# Shaping a nanobody interface against an FMN reductase

The starting design is a nanobody that rests all three CDR loops on a patch of strand and helix in a bacterial NADPH-dependent FMN reductase.

Target sequence: MLARPFDKSGRKLSVVAISGSPSPASTTAMLADYALGQLPARSFHVRHIRLRDIDAAALLGARPDEAGLAEAIDSIEAADGIIVATPIYKAAYSGLLKAFLDVLPQFGLAGKTVLQLATGGSLAHVLALDYALRPVLQSMGARHIVQSTFVAAGQMQRSDAGLVLEQEAATLLNEAILHFRHSVMLAPTATLLGHPRPVRQHAAE

Starting nanobody: QLQLVESGGGLVQAGGSMRLSCAASRNVFFIRMGWHRQAPGKQRELVAKIRVGRIDYADSVKGRFTISRDNTKNTVYLQMNSLKVEDTAVYYCAAFVSEDKRYYWGQGTQVTVSS

Predicted complex (target, then binder):
């Protein structure tokens, strides 16, 4: 007999992607859109927040009441899953991403599943997410951080239909997205999996 | 690309209650939604707005009006209690789509409160 993941109270799950590229022509942002596109619309509400579009003075000045920043923070709070997409700059995630993470509450990722995506010029940086970003996400209470995925610039091409990935990169990325999706779906019913504290608080009971 | 259709307006006695509905043509879970109103001869004013994690009301309606939403139906509601004659207006549903940097509006529904 096939058991379904529990759909608590009939509520769709929510996933927010944040992309940390300062570039308007960002393949990092396209990669985030690719990942969101793999989530079934029947099961997920999705949103992509491009951090470059947030008012820089509010972001760097930690003014969370600025309308655009407040909207982004509210979306993170409501999300069951977060996709974090960043270019690799200086062997680490972008400063723009860090500035946004810094304005979130101390445990702003409590109870959430996280997928880390990175883009860069060289596969030599494939572990940058695990050494630089993962400790930050864990410190913020992330329930489960799935395997990180790095996609090199040479493995991606733009098209009218979106981002086209070389087969090897697509296989690894699609596997990570599948694991992320399943982890988000399991979180409401699998209270003994992932980090048990801090406990996530929902705005509406 | 976003269409909003209001319903539920009409005539009501002072002190009465009424519920307005706004059906959206697509998913609005992350969309900032709200109700505005325009009384005869006056400027359109915000009544209530709702977004993920935050609800705001105009001072004149706090405690009497409640905004809510049903994400499964892509519908936003305005429950109006203890209605006053000065609440008489055309009520408009509005959605602000950040990616488009613009508002989308419904056609409006008349609410008339009689003494």
């Amino acid at each position: 007999m096939l058991a379904r993941p529990f759909d608590k109270s009939g509520r769709k799950l929510s996933v927010v992607a944040i992309s940390g590229s300062p570039s308007p022509a960002s393949t990092t942002a396209m990669l985030a859109d690719y990942a969101l596109g793999q989530l079934p619309a029947r099961s997920f509400h999705v949103r992509h927040i491009r951090l470059r579009d947030i008012d820089a003075a509010a972001l760097l000045g930690a003014r969370p009441d600025e309308a655009g920043l407040a909207e982004a923070i509210d979306s993170i709070e409501a999300a069951d899953g977060i996709i974090v997409a960043t270019p690799i700059y200086k062997a680490a995630y972008s400063g723009l991403l860090k500035a946004f993470l810094d304005v979130l509450p101390q445990f702003g990722l409590a109870g959430k599943t996280v997928l880390q995506l990175a883009t860069g010029g060289s596969l030599a940086h494939v572990l940058a997410l695990d050494y630089a970003l993962r400790p930050v996400l864990q410190s913020m209470g992330a329930r489960h951080i799935v395997q990180s995925t790095f996609v090199a610039a040479g493995q991606m091409q733009r098209s009218d239909a979106g981002l086209v990935l070389e087969q090897e990169a697509a296989t690894l990325l699609n596997e990570a997205i599948l694991h992320f999706r399943h982890s988000v779906m399991l979180a409401p019913t699998a209270t003994l999996l992932g980090h048990p504290r801090p406990v996530r608080q929902h705005a509406a009971e | 690309q976003l269409q909003l259709v209001e319903s539920g307006g009409g005539l009501v006695q002072a002190g009465g209650s009424m519920r307005l509905s706004c059906a959206a043509s697509r998913n609005v879970f992350f969309i900032r939604m709200g109700w505005h109103r325009q009384a005869p001869g006056k400027q359109r004013e915000l009544v209530a707005k709702i977004r993920v994690g935050r609800i705001d009301y105009a001072d004149s309606v706090k405690g009497r009006f409640t905004i809510s939403r049903d994400n499964t139906k892509n519908t936003v509601y305005l429950q109006m209690n203890s209605l006053k004659v000065e609440d008489t207006a055309v009520y408009y549903c509005a959605a602000f789509v950040s990616e488009d940097k613009r508002y989308y509006w419904g056609q409006g529904t008349q609410v008339t409160v009689s003494s």

Numbering runs sequentially along each chain, following no antibody scheme, and residues belong to the nanobody unless assigned to the target. All structures and effects come from computationally predicting and scoring the interface, and none is confirmed by experiment.

In CDR1, Asn27 hydrogen-bonds to target His45, while Phe29 and Phe30 lie on the target's strands. Facing the helix, Arg32 forms a salt bridge with target Glu71, Arg51 of CDR2 pairs with target Asp74, and Val52 rests on target Ala78. In CDR3, Ser98 hydrogen-bonds to target Glu71 and Glu99 pairs with target Arg47. Each mutant is built from and compared with the reference, the best design so far.

## The strands and the neighboring helix

The first mutant changes Phe29 to Tyr and Arg51 to Phe. Phe29 lies against target Ser14 and His45, and Arg51 bridges to target Asp74. The pair is expected to enhance affinity greatly and becomes the reference. Tyr29 keeps the same partners, while Phe51 lies across target Glu71 and Asp74. A ring covering the carbon stems of these acids may be worth more than an exposed salt bridge, though neither mutation is tested alone.

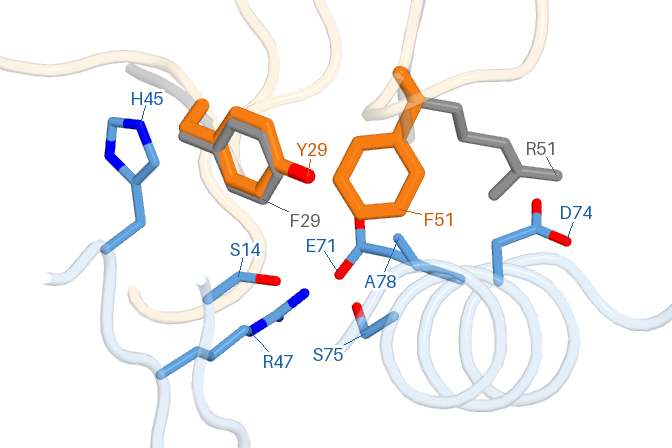
Arg51 to Phe and Phe29 to Tyr, with old side chains gray, new ones orange, and target residues including His45, Glu71 and Asp74 blue. Throughout, dashed lines are the polar contacts of just the one model drawn; the text follows the consensus of the predictions, so the two can differ.

Val52 to Ser and Glu99 to Asp alter a contact with target Asp74 and Ala78 and the salt bridge to target Arg47. The mutant comes out far behind in the prediction, with no reliable placement on the target. Serine offers less nonpolar surface and aspartate less reach, and either could matter.

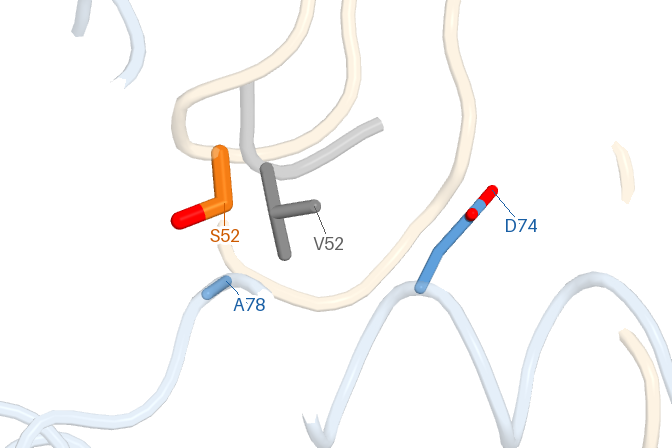
Val52 to Ser beside target Asp74 and Ala78.

The next mutant combines Phe30 to Ala, Gly53 to Arg, Arg54 to Asp and Glu99 to Asp. Phe30 nestles among target Ser14, Val16, His45, Val46, Arg47 and Ser75. Gly53 has no steady partner, while Arg54 and Glu99 pair with target Asp74 and Arg47. The set is predicted to be very harmful and leaves the binding mode uncertain. Plausibly, alanine leaves a cavity and Asp54 repels target Asp74.

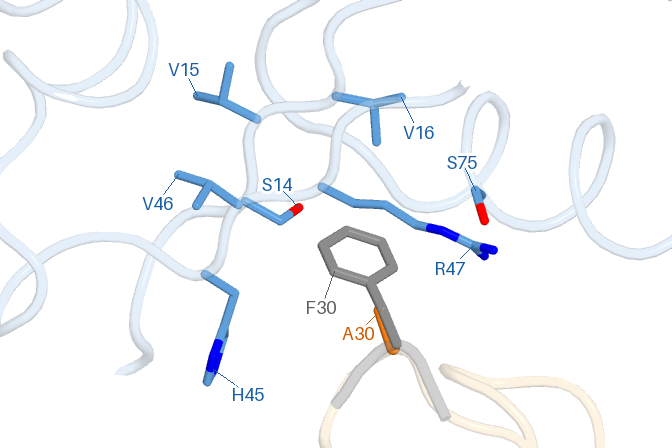
Phe30 to Ala, laid onto the reference pose among target Val16, His45, Val46 and Arg47.

Tyr29 to Phe removes a hydroxyl from the ring touching target Ser14 and His45, and Gly53 to Arg adds a side chain at an unengaged position. Together they are expected to reduce affinity. Phe29 retains only target His45, Arg53 merely grazes target Ala78 and Ala204, and Val52 loses target Ala78. Either mutation may have loosened the fit.

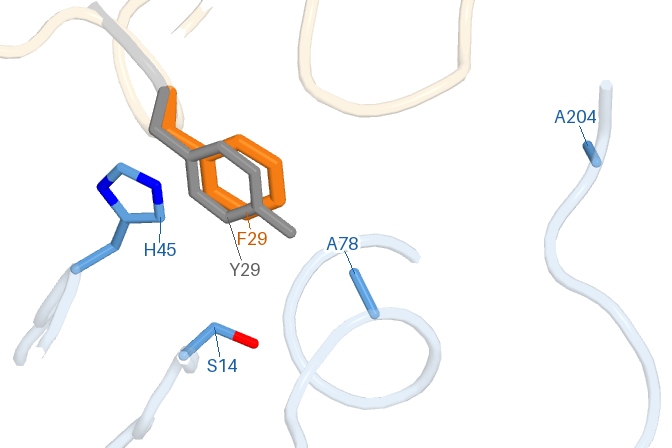
Tyr29 to Phe, with target Ser14 and His45.

Arg54 to Ser and Glu99 to Trp replace the partners of target Asp74 and Arg47. Predicted affinity falls sharply, and no dependable complex emerges. The loss of either charge pair, or the bulk of tryptophan, could be responsible.

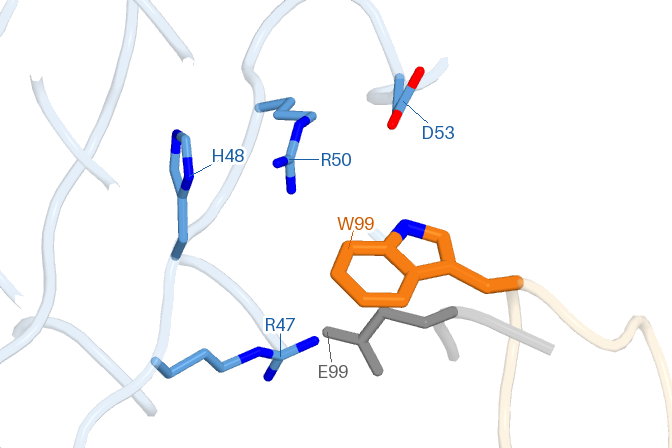
Glu99 to Trp, overlaid on the reference pose near target Arg47, His48, Arg50 and Asp53.

Tyr29 to Asp, Val52 to Ile, Arg54 to Thr and Ser98 to Thr span all three loops. Between them, the old residues touch target Ser14 and His45 on the strands and target Glu71, Asp74 and Ala78 on the helix. This mutant falls far behind in the prediction. Its placement is unresolved, but removing a ring and a positive charge seems more disruptive than adding a carbon at positions 52 and 98.

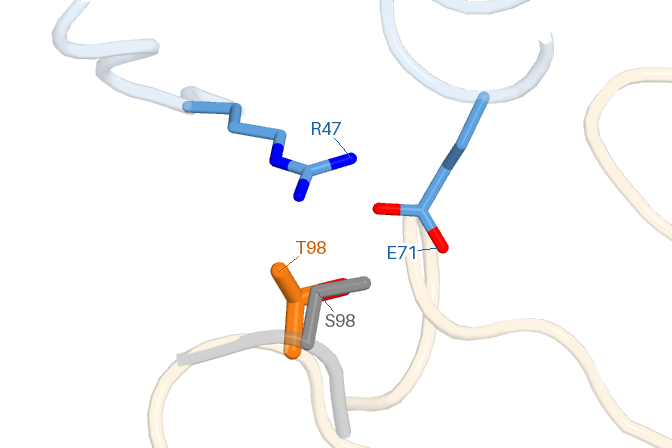
Ser98 to Thr, set on the reference pose with target Arg47 and Glu71.

Asn27 to Phe and Ser98 to Asn change the hydrogen-bond partners of target His45 and Glu71. With them come Phe30 to Asp, on the strands, and Arg54 to Ser, opposite target Asp74. The combination is expected to reduce affinity greatly and yields no trustworthy pose. Burying a carboxylate beside target Val16 and Val46 is one likely cost.

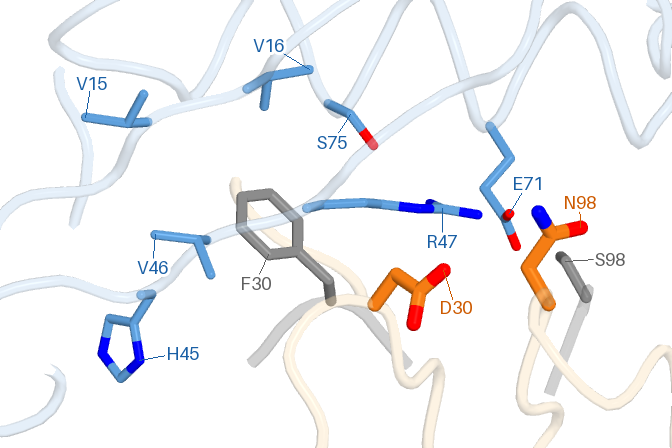
Phe30 to Asp and Ser98 to Asn, laid onto the reference pose near target Val16, Val46, Arg47 and Glu71.

## The helix and the target's C-terminal tail

Val52 to Leu enlarges the residue on target Asp74 and Ala78, and Gly53 to Tyr puts a ring where there is no steady contact. The mutant comes out ahead in the prediction, and both mutations are carried forward. Leu52 keeps valine's partners. Tyr53 hydrogen-bonds to target Glu77 and lies against target His202 and Glu205, while Tyr29 also reaches target Glu205. A broader interface probably helps, although leucine may share the credit.

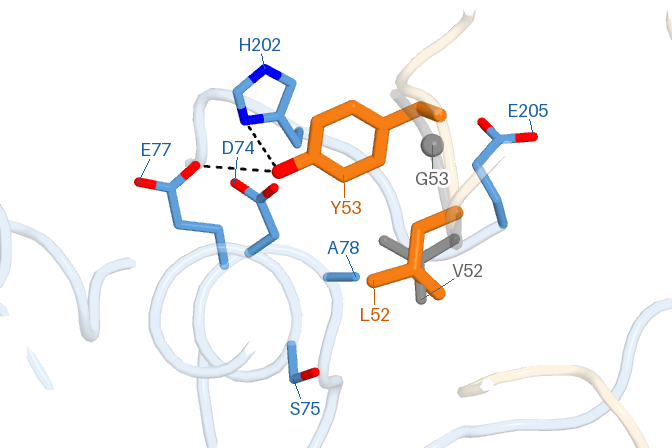
Gly53 to Tyr and Val52 to Leu, with target Asp74, Glu77, Ala78, His202 and Glu205.

Tyr29 to Asn and Phe30 to Asp replace the rings on the strands, while Tyr53 to Phe and Arg54 to Gln alter the groups bonded to target Glu77 and Asp74. These mutations are predicted to be severely harmful. With no credible complex to inspect, lost aromatic packing and lost polar bonds both remain possible causes.

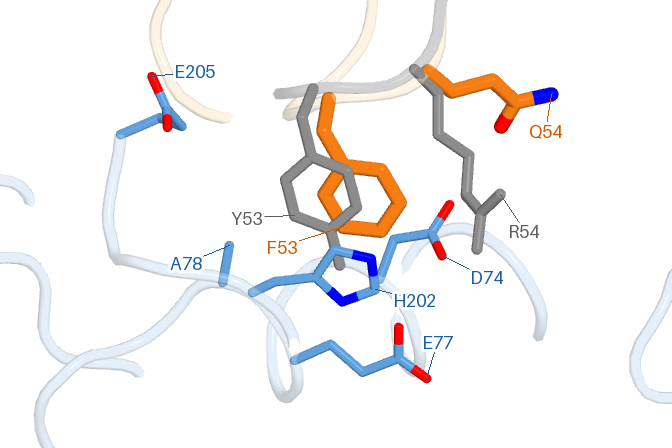
Tyr53 to Phe and Arg54 to Gln, overlaid on the reference pose near target Asp74, Glu77 and His202.

Tyr53 to Arg replaces the ring touching target Glu77, His202 and Glu205, and Asp56 to Asn changes a residue with no steady partner. The pair is predicted to be harmless but no improvement, so the reference stays. Arg53 hydrogen-bonds to target His202 and the backbone of target Ala203, and Ser98 switches from target Glu71 to target Arg47. Tyr29 leaves target Ser14, and Arg54 lies less closely on target Asp74. Gains and losses appear to cancel.

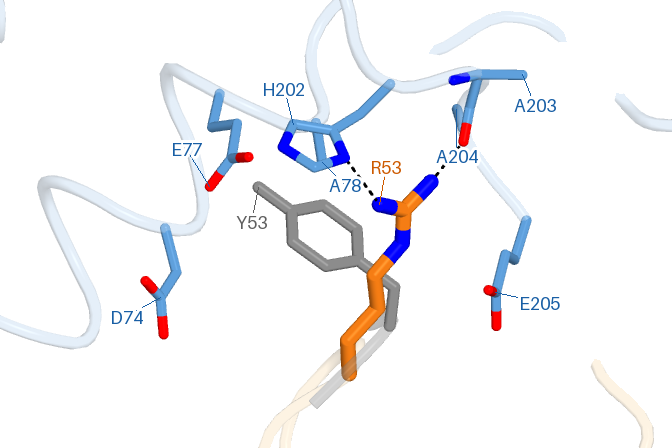
Tyr53 to Arg near target Glu77, His202 and Ala203.

Arg32 to Ser and Ser98 to Asp change residues that both bond to target Glu71. They are expected to reduce affinity. Ser32 scarcely reaches that glutamate, Asp98 only brushes target Arg47, and Glu99 loses its salt bridge. Removing a positive charge while adding a negative one probably suits this acidic helix poorly.

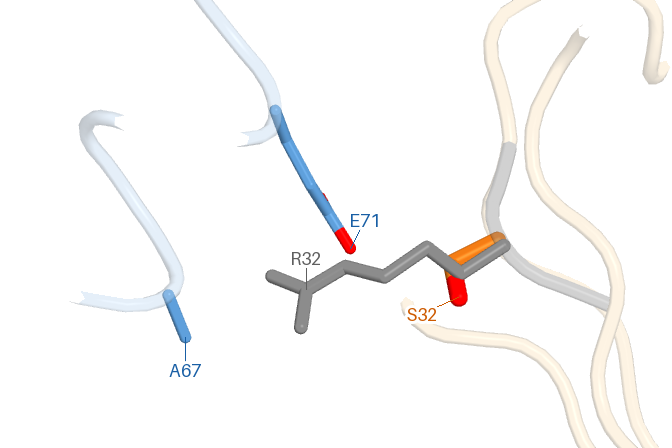
Arg32 to Ser beside target Ala67 and Glu71.

Val28 to Thr, at a position without steady contact, accompanies Tyr53 to Arg, at the ring between target Glu77 and the tail. The mutant comes out about level in the prediction and is not kept. Thr28 finds no partner, and Arg53 only skims target Ala203. Tyrosine's particular contacts therefore seem dispensable.

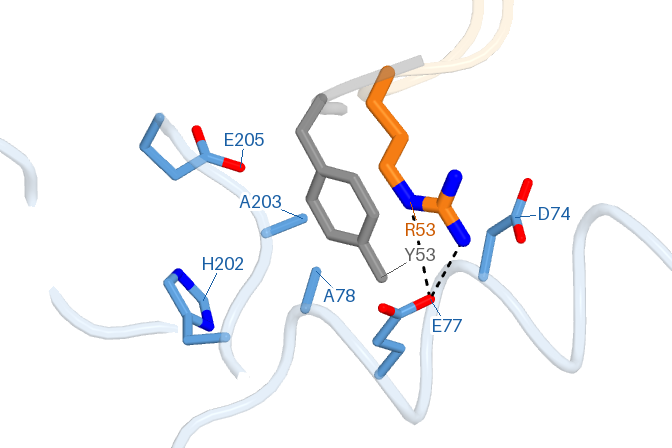
Tyr53 to Arg, with target Glu77, His202, Ala203 and Glu205.

Phe30 to Val and Phe51 to Met exchange the rings on the strands and on target Glu71 and Asp74 for other nonpolar side chains. The exchange is predicted to be very harmful, and the nanobody finds no convincing position. Hydrophobicity alone seems insufficient at one or both sites, where size and flatness may also count.

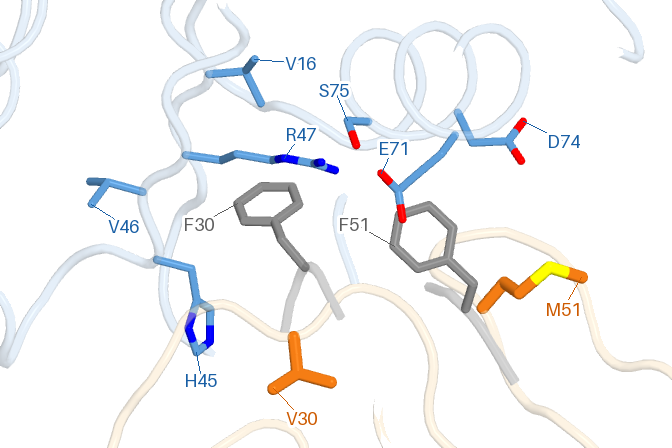
Phe30 to Val and Phe51 to Met, set on the reference pose near target Val16, His45, Glu71 and Asp74.

Tyr53 to Glu and Arg54 to Ser alter neighbors that bond to target Glu77 and Asp74. The prediction puts this mutant far behind. Neither new residue holds a steady contact, and Phe51 loses target Asp74, although framework Asn71 now meets target His45. The more negative loop is probably repelled by the helix.

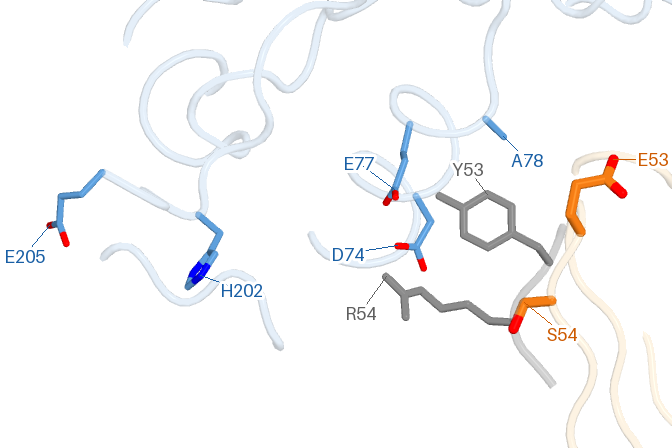
Tyr53 to Glu and Arg54 to Ser near target Asp74, Glu77 and Glu205.

## Across the three loops

Ile31 to Val, Asp56 to Asn and Phe96 to Tyr affect residues without steady target contacts. They come with Tyr53 to Arg, at the contact with target Glu77 and the tail. The set is predicted to be helpful and becomes the reference. Arg53 hydrogen-bonds to target His202, Ser98 switches to target Arg47, and Lys101 gains a salt bridge with target Asp53. Because the mutations at 53 and 56 are neutral as a pair, the gain points to Val31, Tyr96 or both. Neither engages the target, so they may act by repositioning the loops.

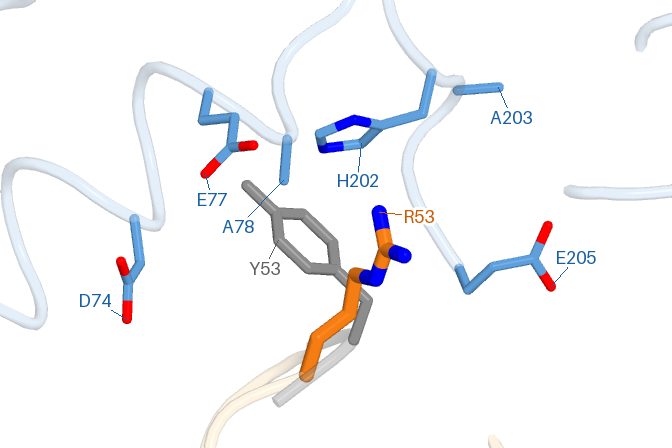
Tyr53 to Arg among target Glu77, Ala78, His202 and Glu205.

Tyr29 to Phe, Phe30 to Asn, Leu52 to Asp and Glu99 to Pro come next. Here Tyr29 touches target His45, Phe30 covers the strands, Leu52 meets target Asp74 and Ala78, and Glu99 only grazes target His48 and Arg50. The mutations are expected to reduce affinity steeply, and no reliable pose results. Polar groups at the packing positions 30 and 52 are likely culprits, and proline may distort CDR3.

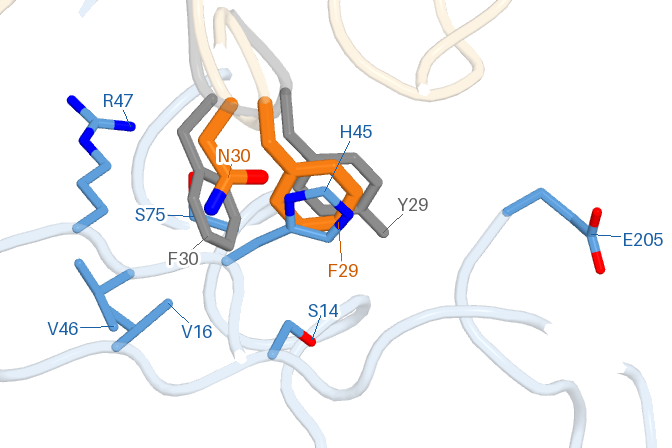
Phe30 to Asn and Tyr29 to Phe, laid onto the reference pose near target Ser14, Val16 and His45.

Tyr29 to Phe, Phe51 to Arg, Arg53 to Gly and Tyr96 to Phe all restore starting residues. The first three touch target His45, the helix and target His202, respectively, while Tyr96 has no steady partner. The mutant comes out far behind in the prediction. Arg51 regains its salt bridge to target Asp74, but Arg32 loses its own to target Glu71, and Gly53 gives up the tail. Together with the first mutant, this suggests a preference for Tyr29, Phe51 or both.

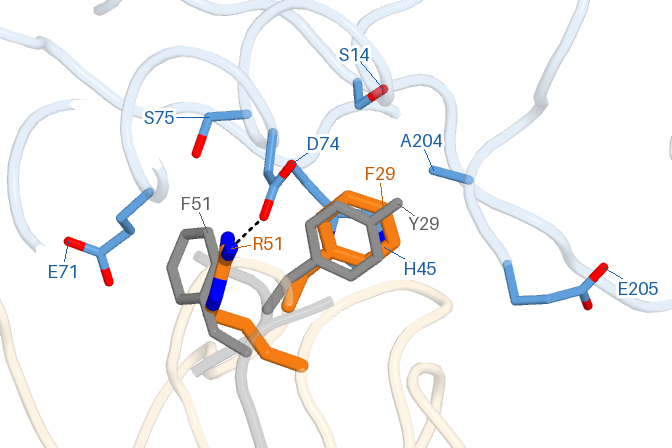
Phe51 to Arg and Tyr29 to Phe, with target Ser14, His45, Glu71 and Asp74.

Asn27 to Tyr and Arg32 to His change the hydrogen-bond partner of target His45 and the salt-bridge partner of target Glu71. The pair is predicted to be strongly harmful. Tyr27 hydrogen-bonds to target Lys12 and lies against target Ala41 and His45, while His32 hydrogen-bonds to target Glu71. The salt bridges from position 32 and Lys101 disappear, however, and the new contacts apparently cannot compensate.

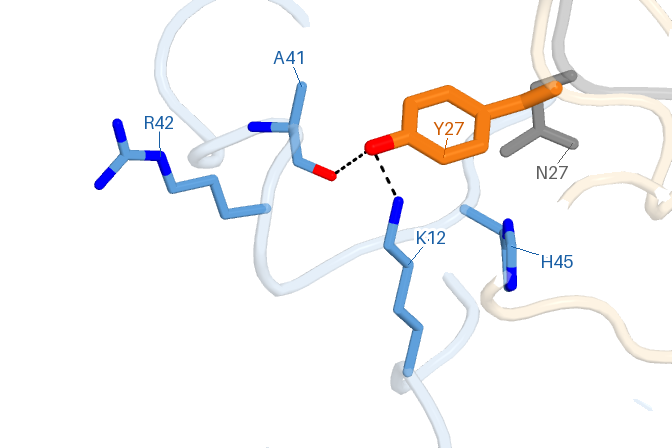
Asn27 to Tyr beside target Lys12, Ala41, Arg42 and His45.

## The whole interface

The best design overall carries Phe29 to Tyr, Ile31 to Val, Arg51 to Phe, Val52 to Leu, Gly53 to Arg, Asp56 to Asn and Phe96 to Tyr. It comes out far ahead of the start in the prediction, with a confidently modelled interface.

Final nanobody: QLQLVESGGGLVQAGGSMRLSCAASRNVYFVRMGWHRQAPGKQRELVAKIFLRRINYADSVKGRFTISRDNTKNTVYLQMNSLKVEDTAVYYCAAYVSEDKRYYWGQGTQVTVSS

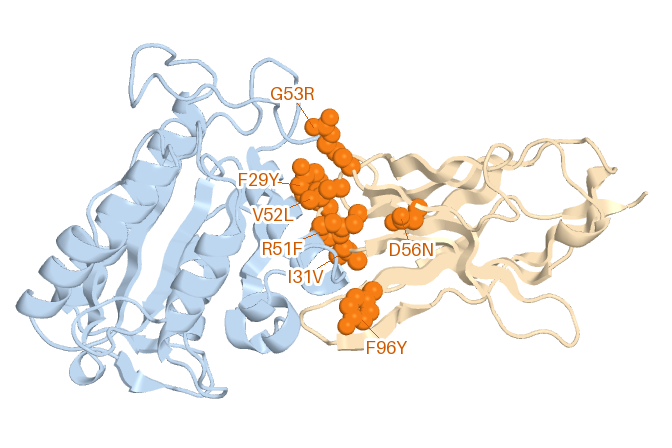
The final complex, with the target pale blue, the nanobody pale orange, and side chains that differ from the start as orange spheres.

On the target's strands, the predictions favor aromatic residues: Phe30 against target Val16, Val46 and their neighbors, and Tyr29 on target His45, which also bonds to Asn27. On the acidic helix, they favor nonpolar packing from Phe51 and Leu52, flanked by Arg32 and Arg54 pairing with target Glu71 and Asp74. Position 53 accepts tyrosine or arginine toward the tail, at least alongside Leu52. In CDR3, Ser98 and Lys101 supply polar partners for target Arg47 and Asp53, perhaps aided indirectly by Val31 or Tyr96.

The predictions disfavor small or polar residues at 30, polar residues at 52, loss of the arginine at 32 or 54, and new acids facing the helix. Since every mutant combines mutations, these preferences are firmest where they recur, as with the ring at 30 and the positive charge at 54.